The target is the outer membrane efflux protein of Paludibacterium denitrificans.

Target sequence: MTRAKAGSVVAEAEAVKEQREDARTLVQLDVQRAVSLEVDAAERLQVAQTALASANEYLTIQRDRYRNGLANQTEVLAAETRRADSQRNLYTARYDHALAVVRLKRATGEL

Starting minibinder sequence: RSKAIVEALIVGKEFIKVLIKEIALLTKVIKVLKKNLKKAKKKKKKSKSKKKKKKLKKKIKKLKKSIQRYKKKKKDPKPQIIQVPPTSIAILKL

Modelled complex:
Amino acid sequence: MTRAKAGSVVAEAEAVKEQREDARTLVQLDVQRAVSLEVDAAERLQVAQTALASANEYLTIQRDRYRNGLANQTEVLAAETRRADSQRNLYTARYDHALAVVRLKRATGEL
Amino acid sequence: RSKAIVEALIVGKEFIKVLIKEIALLTKVIKVLKKNLKKAKKKKKKSKSKKKKKKLKKKIKKLKKSIQRYKKKKKDPKPQIIQVPPTSIAILKL
């Protein structure tokens, strides 16, 4: 193999190595993005759980006030709609978190 | 199967139930607010006090805003909520 042909084979080997390193970098960035999104979804799930707990407590307070003549039906209904909204948001956050876990497993090849 | 996929399916089914219950609650809230609006309008019409009429005018304005807010929420609860069922369907097809 001539010196020029040996140099061409080395150059081709270096190009293939660089393409593999670029592909690994892209996979690592995709995994990092999937991890970041999963962490964000988990945090939003925790916030939604706390919000529902707060809405439940508020509803309990308004029902007690209504029983004692200190609140009207409209105030209880407003508390009930706040709780219903918080409950729906919790299910949305649970779904988003489960989806983020699935996407993370796909990015890491665990599926 | 992955536990996350099973969780998403379960939540999707429960989400529909939660949404149906919320719509029924909003229907009840709108009914009660409309009755309160009628009562407030009748009281305002019968009132001779300028101070009481002004207070009732503010109450009527607040009731109208509340009714519109709940009607809007009932008709289109939230765009991302509507999209969640389509995403749930896509997961089921995986």
């Amino acid at each position: 193999m001539t010196r020029a042909k040996a140099g061409s084979v080395v150059a081709e080997a270096e190009a293939v190595k660089e393409q593999r390193e670029d592909a690994r970098t892209l996979v690592q960035l995709d995994v990092q993005r999937a991890v970041s999104l999963e962490v964000d979804a988990a945090e939003r799930l925790q916030v939604a759980q706390t919000a529902l707990a707060s809405a439940n407590e508020y509803l309990t307070i308004q029902r007690d006030r209504y029983r004692n003549g200190l609140a009207n039906q409209t105030e209880v209904l407003a508390a009930e709609t706040r709780r219903a909204d918080s409950q729906r948001n919790l299910y949305t956050a649970r779904y988003d978190h489960a989806l983020a876990v699935v996407r993370l497993k796909r990015a890491t090849g665990e599926l | 199967r992955s536990k996350a996929i099973v969780e998403a399916l379960i939540v999707g089914k429960e989400f529909i139930k939660v949404l149906i219950k919320e719509i029924a609650l909003l229907t009840k809230v709108i009914k009660v607010l409309k009755k309160n609006l009628k009562k407030a309008k009748k009281k305002k019409k019968k009132s001779k006090s300028k101070k009481k009429k002004k207070k009732l005018k503010k109450k009527i304005k607040k009731l109208k805003k509340s009714i519109q807010r709940y009607k809007k929420k009932k008709k289109d609860p939230k765009p991302q909520i509507i999209q969640v069922p389509p995403t749930s369907i896509a997961i089921l097809k995986l």

All structures and binding effects described here are computed predictions, and none has been measured experimentally.

## Variant 1: E22H

E22H in the binder is expected to lower affinity for the target. On the binder's first helix, E22 forms a salt bridge with target R88, although it sits near the like charge of target D85. Histidine hydrogen-bonds to D85 but gives up R88, and binder L25 slips off target T81. These losses seem to outweigh the new bond here, and the starting sequence remains the working design.

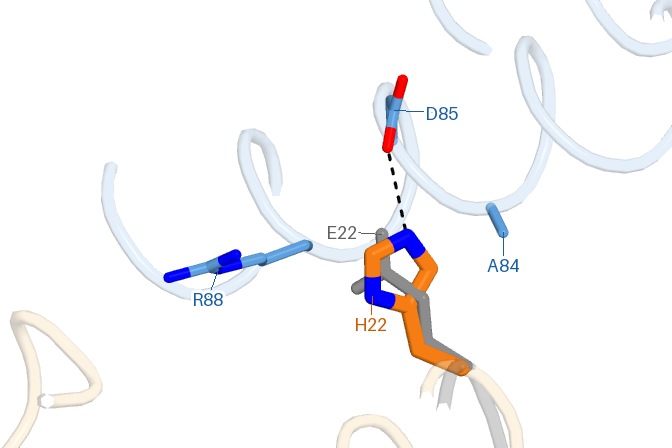
E22H beside target A84, D85 and R88, with the old side chain in gray, the new in orange and target residues in blue. In every panel, a dashed line is a polar contact in that particular model; the text follows the consensus of the predictions, so the two can differ.

## Variant 2: L33F

In this model, L33F appears to leave the binder better at binding the target. Leucine, farther along the first helix, only grazes target T74, whereas the larger phenylalanine rests against it. That reach probably explains the gain, even though binder K28 leaves target L77. L33F enters the working design.

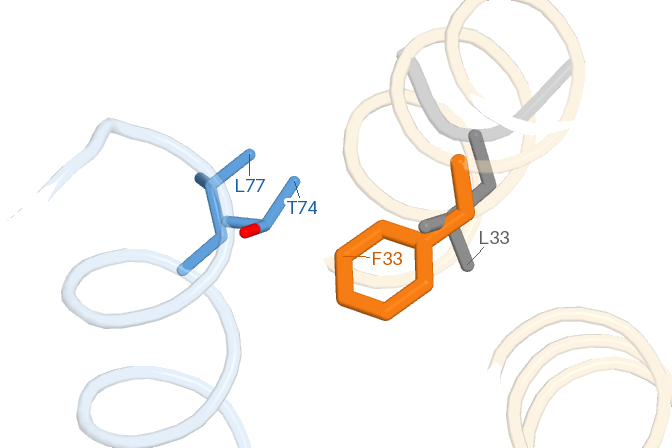
L33F beside target T74 and L77.

## Variant 3: F15Y

F15Y is predicted to have no appreciable effect on binding. Either ring lies against target R88 and Y91, so the hydroxyl seems to add little in this setting. Binder I81 also meets target T92, without evident benefit. The mutation is not kept.

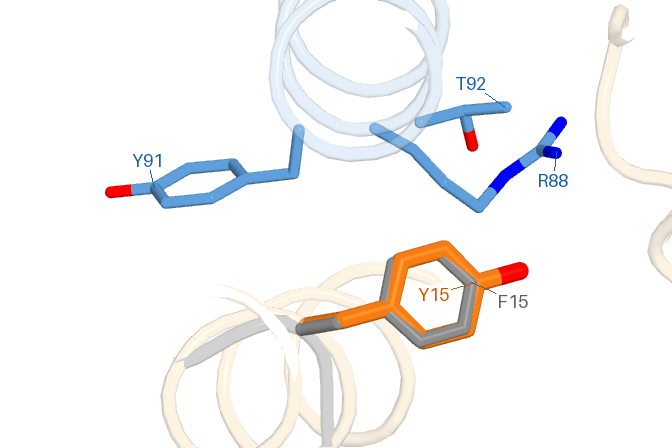
F15Y with target R88, Y91 and T92.

## Variant 4: K78M, Q83W

One would expect the K78M/Q83W variant to bind the target about as tightly as the working design. Neither second-helix position holds a lasting contact before or after, so the new hydrophobic side chains presumably go unused. Neither is kept.

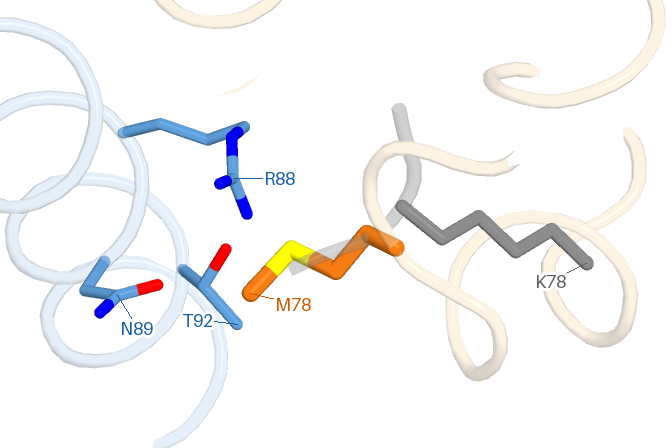
K78M near target R88, N89 and T92.

## Variant 5: A8Y, V18F, E22Q, V32R

In terms of predicted binding, combining A8Y, V18F, E22Q and V32R is a step backward from the working design. On the first helix, Y8 hydrogen-bonds to target Y95 and F18 reaches target A84. However, neutral Q22 loses the salt bridge to target R88, which pairs with binder D76 instead, and R32 loses valine's contact with target Q73. No single mutation can be blamed, and all are dropped.

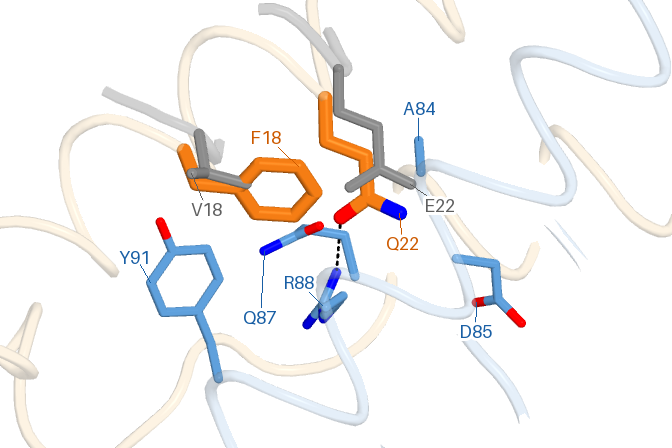
V18F and E22Q with target A84, D85, Q87, R88 and Y91.

## Variant 6: L19Y, K73E

The predicted consequence of L19Y with K73E is greatly weakened binding. In the working design, L19 brushes target R88 and second-helix K73 forms a salt bridge with target D85. The variant cannot be placed reliably on the target. Glutamate facing aspartate could turn attraction into repulsion, but the bulkier tyrosine may also contribute. Both are discarded.

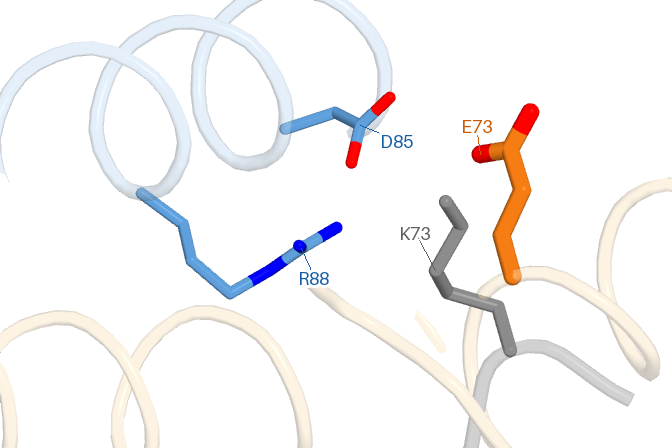
K73E near target D85 and R88, with the variant laid onto the earlier design's pose.

## Variant 7: E22H, L25F

E22H and L25F together are expected to raise the binder's affinity for the target. H22 again hydrogen-bonds to target D85, but now stays against target R88. F25, one helical turn away, keeps leucine's contacts with target E80 and T81 and adds A84. The binder's N-terminus also gains contacts with target V102, K105 and L111.

Since E22H alone lowers predicted affinity in the starting sequence, its value seems to depend on its surroundings, plausibly the neighboring ring. Both mutations join the working design.

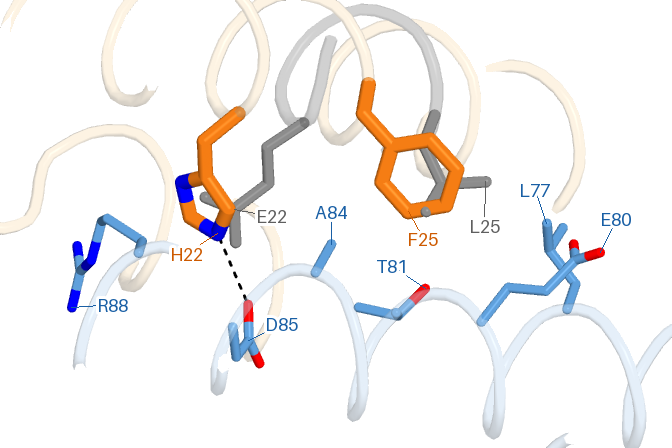
E22H and L25F with target L77, E80, T81, A84, D85 and R88.

## Variant 8: E14Y, V84F

In this model, E14Y with V84F appears to leave the binder worse at binding the target. Y14 still touches target Y91 but cannot replace glutamate's salt bridge to target R94. On the second helix, F84 keeps a backbone hydrogen bond to target Y95 but loses valine's packing against target L99. Either loss could matter, and the pair is dropped.

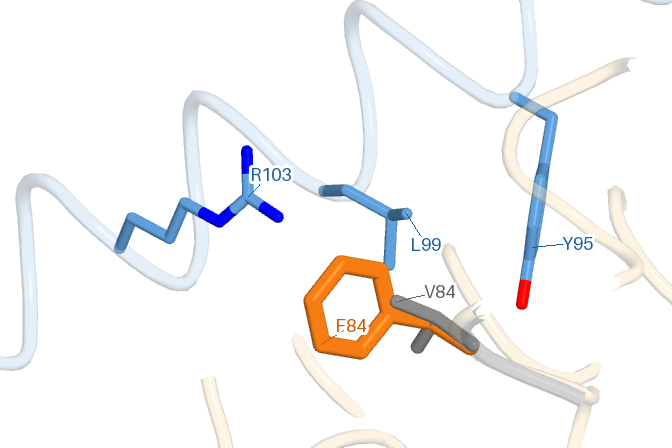
V84F near target Y95, L99 and R103.

## Variant 9: G12M, V29Y, Q80N, P86W

Together, G12M, V29Y, Q80N and P86W are predicted to weaken binding sharply. Binder M12 gains packing against target Y95, and Y29 meets target L77 as valine does. The shorter N80 loses target Y95 and L99, W86 finds no stable partner, and binder S2, A4 and V32 lose contacts. The added bulk may disturb the fit along the interface. None is kept.

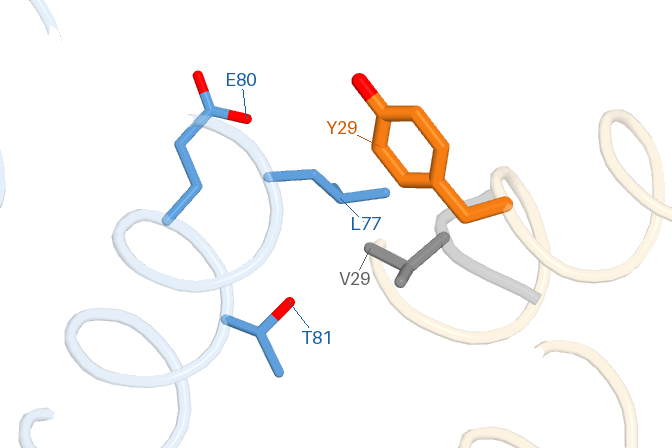
V29Y beside target L77, E80 and T81.

## Variant 10: A4I, H22I, Y70F, I81V

One would expect the A4I/H22I/Y70F/I81V variant to bind far more weakly than the working design. Each original residue touches the target: A4 at V102 and K105, H22 at A84, D85 and R88, Y70 at T81, and I81 at Y95. Isoleucine cannot supply histidine's hydrogen bond, but without a trustworthy bound structure the cause stays uncertain. The set is discarded.

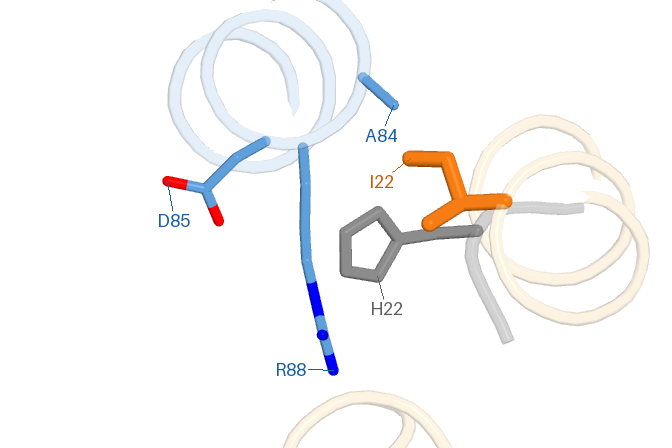
H22I with target A84, D85 and R88.

## Variant 11: F15Y, N36W, Y70H, Q80A

In terms of predicted binding, combining F15Y, N36W, Y70H and Q80A is neither a gain nor a loss. Binder Y15 now hydrogen-bonds to target T92, and W36 spreads over target Q73, T74 and L77. On the second helix, H70 scarcely reaches target T81 and A80 loses target Y95 and L99. These changes may cancel, and the working design stands.

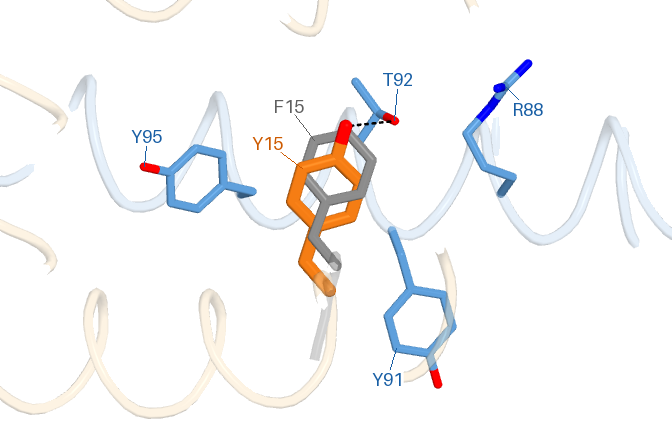
F15Y with target R88, Y91, T92 and Y95.

## Variant 12: S2I, I5M, F25L, Y70L

The computed consequence of S2I, I5M, F25L and Y70L is much weaker binding. Binder positions 2 and 5 both lose target L111, L25 retains only target E80, and L70 pulls back from target T81. The binder also shifts, losing the backbone hydrogen bond from its V84 to target Y95. Thinner packing at several sites is the likely cause, and all are dropped.

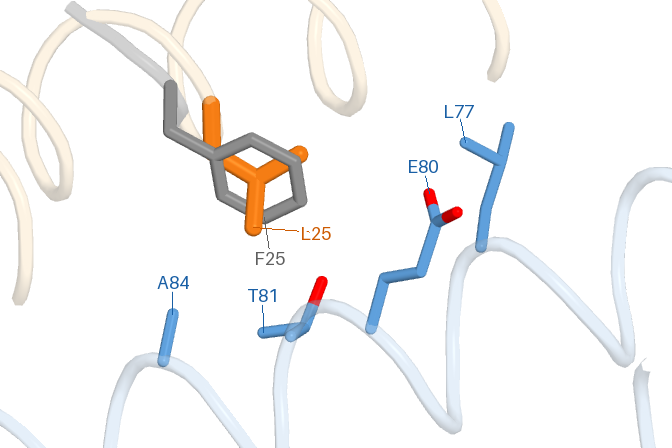
F25L with target L77, E80, T81 and A84.

## Variant 13: F33R, D76N

F33R with D76N in the binder is expected to lower affinity for the target. Flexible, charged R33 abandons the ring's contacts with target T74 and L77, while neutral N76 loses the salt bridge to target R88. Either could account for the decline, and neither is kept.

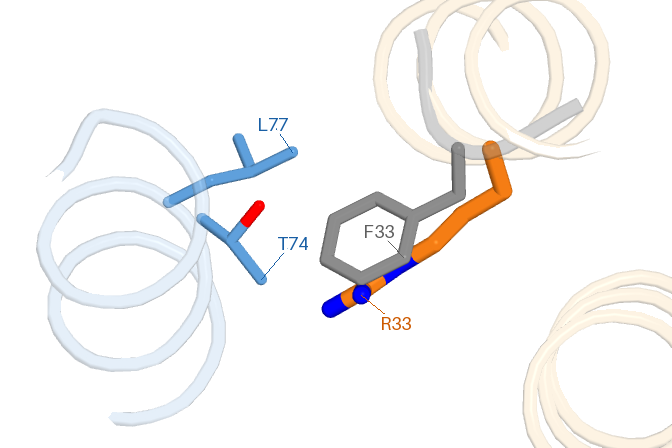
F33R near target T74 and L77.

## Variant 14: F15Y, V29A, F33L, P77D

In this model, F15Y, V29A, F33L and P77D appear to leave the binder better at binding the target. Binder Y15 hydrogen-bonds to target T92, and D77 takes over from binder D76 in the salt bridge with target R88. The smaller A29 only skims target L77, while L33 keeps that contact but loses target T74. Elsewhere, binder Y70 gains a hydrogen bond to target T81, and binder V84 and T87 meet target Y95 and L99, respectively.

The second helix may be better seated, though no single mutation can take the credit. All four enter the working design.

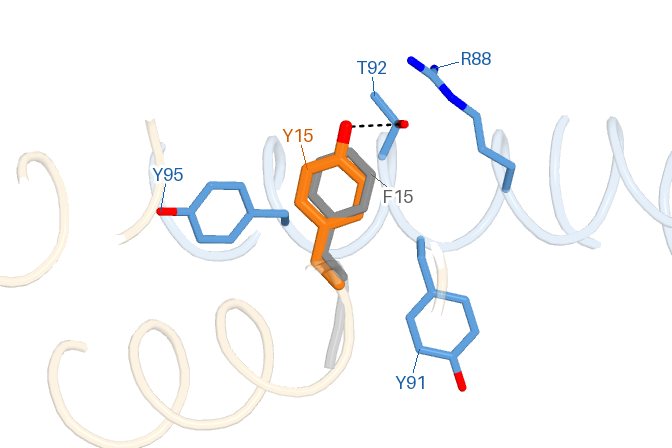
F15Y beside target R88, Y91, T92 and Y95.

## Variant 15: K41Q, I82A

K41Q with I82A is predicted to have essentially no effect on binding. The positions lie one on each binder helix, and neither engages the target steadily before or after, which probably explains the tolerance. The working design is unchanged.

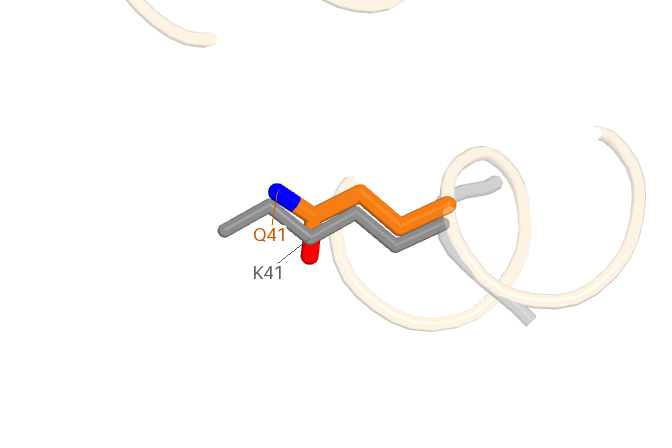
K41Q, with no target residue close enough to be drawn.

## Variant 16: N36F, L94M

One would expect the N36F/L94M variant to bind about as tightly as the working design. At the binder's C-terminus, methionine reproduces leucine's contacts with target R106 and L111. F36 adds packing against target Q73 and T74, and the contacts do not explain why this brings no gain. Neither is kept.

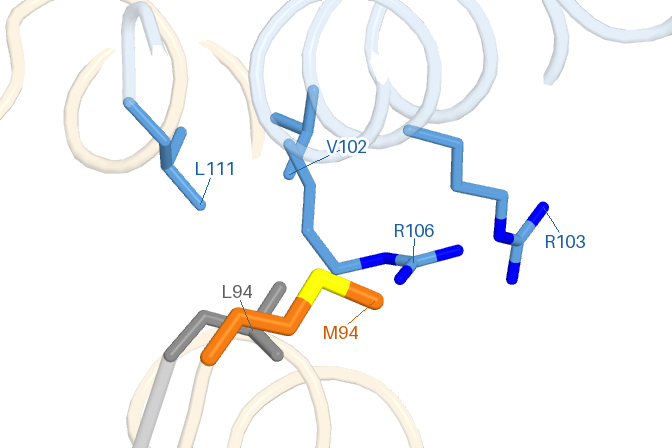
L94M with target V102, R103, R106 and L111.

## Variant 17: V11A, K72Q

In terms of predicted binding, V11A with K72Q is neither a gain nor a loss. Binder A11 still touches target Y95, so valine's extra reach to target R94 seems dispensable. Binder position 72 has no persistent contact as either residue. The working design stands.

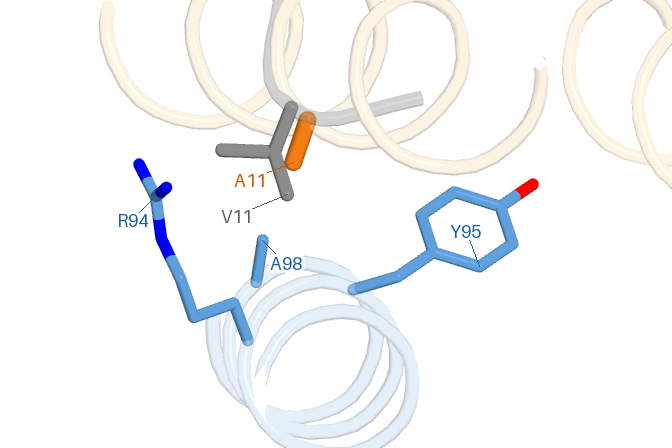
V11A beside target R94, Y95 and A98.

## Variant 18: V18L

The predicted consequence of V18L is preserved binding. On the first helix, leucine retains valine's contacts with target Q87 and Y91 and extends to R88. The site seems to accept the longer side chain without rewarding it, and V18 stays.

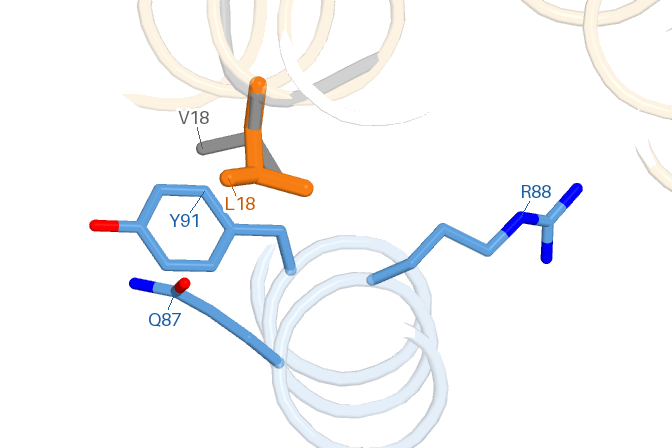
V18L with target Q87, R88 and Y91.

## The final design and what the target wants

The best design is variant 14, predicted to bind far better than the start, with a confidently modelled interface. It carries F15Y, E22H, L25F, V29A and P77D, with position 33 back to leucine.

Final sequence: RSKAIVEALIVGKEYIKVLIKHIAFLTKAIKVLKKNLKKAKKKKKKSKSKKKKKKLKKKIKKLKKSIQRYKKKKKDDKPQIIQVPPTSIAILKL

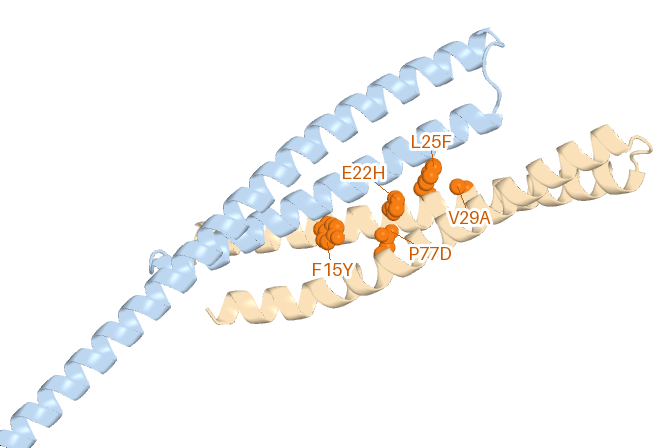
The final complex, with the target in pale blue, the binder in pale orange and side chains that differ from the start as orange spheres.

The predictions favor extended packing along the target's helical surface. Binder A4, I5 and L94 cover the region around target V102 and L111, and V32 and L33 cover target L77. Between them, aromatic residues suit binder position 15, against target Y91, T92 and Y95, and position 25, against target E80, T81 and A84. Modest aliphatic side chains suffice at binder positions 11, 18 and 84.

The predictions also favor polar partners within that packing: binder H22 and positively charged K73 for target D85, an aspartate at binder position 76 or 77 for target R88, and tyrosines at binder positions 15 and 70 for target T92 and T81. Most of these preferences are inferred from combined mutations, and they can depend on neighboring residues. The changes to avoid are those that strip packing from several sites or remove a salt bridge without compensation, while extra bulk or new contacts alone do not reliably raise predicted affinity.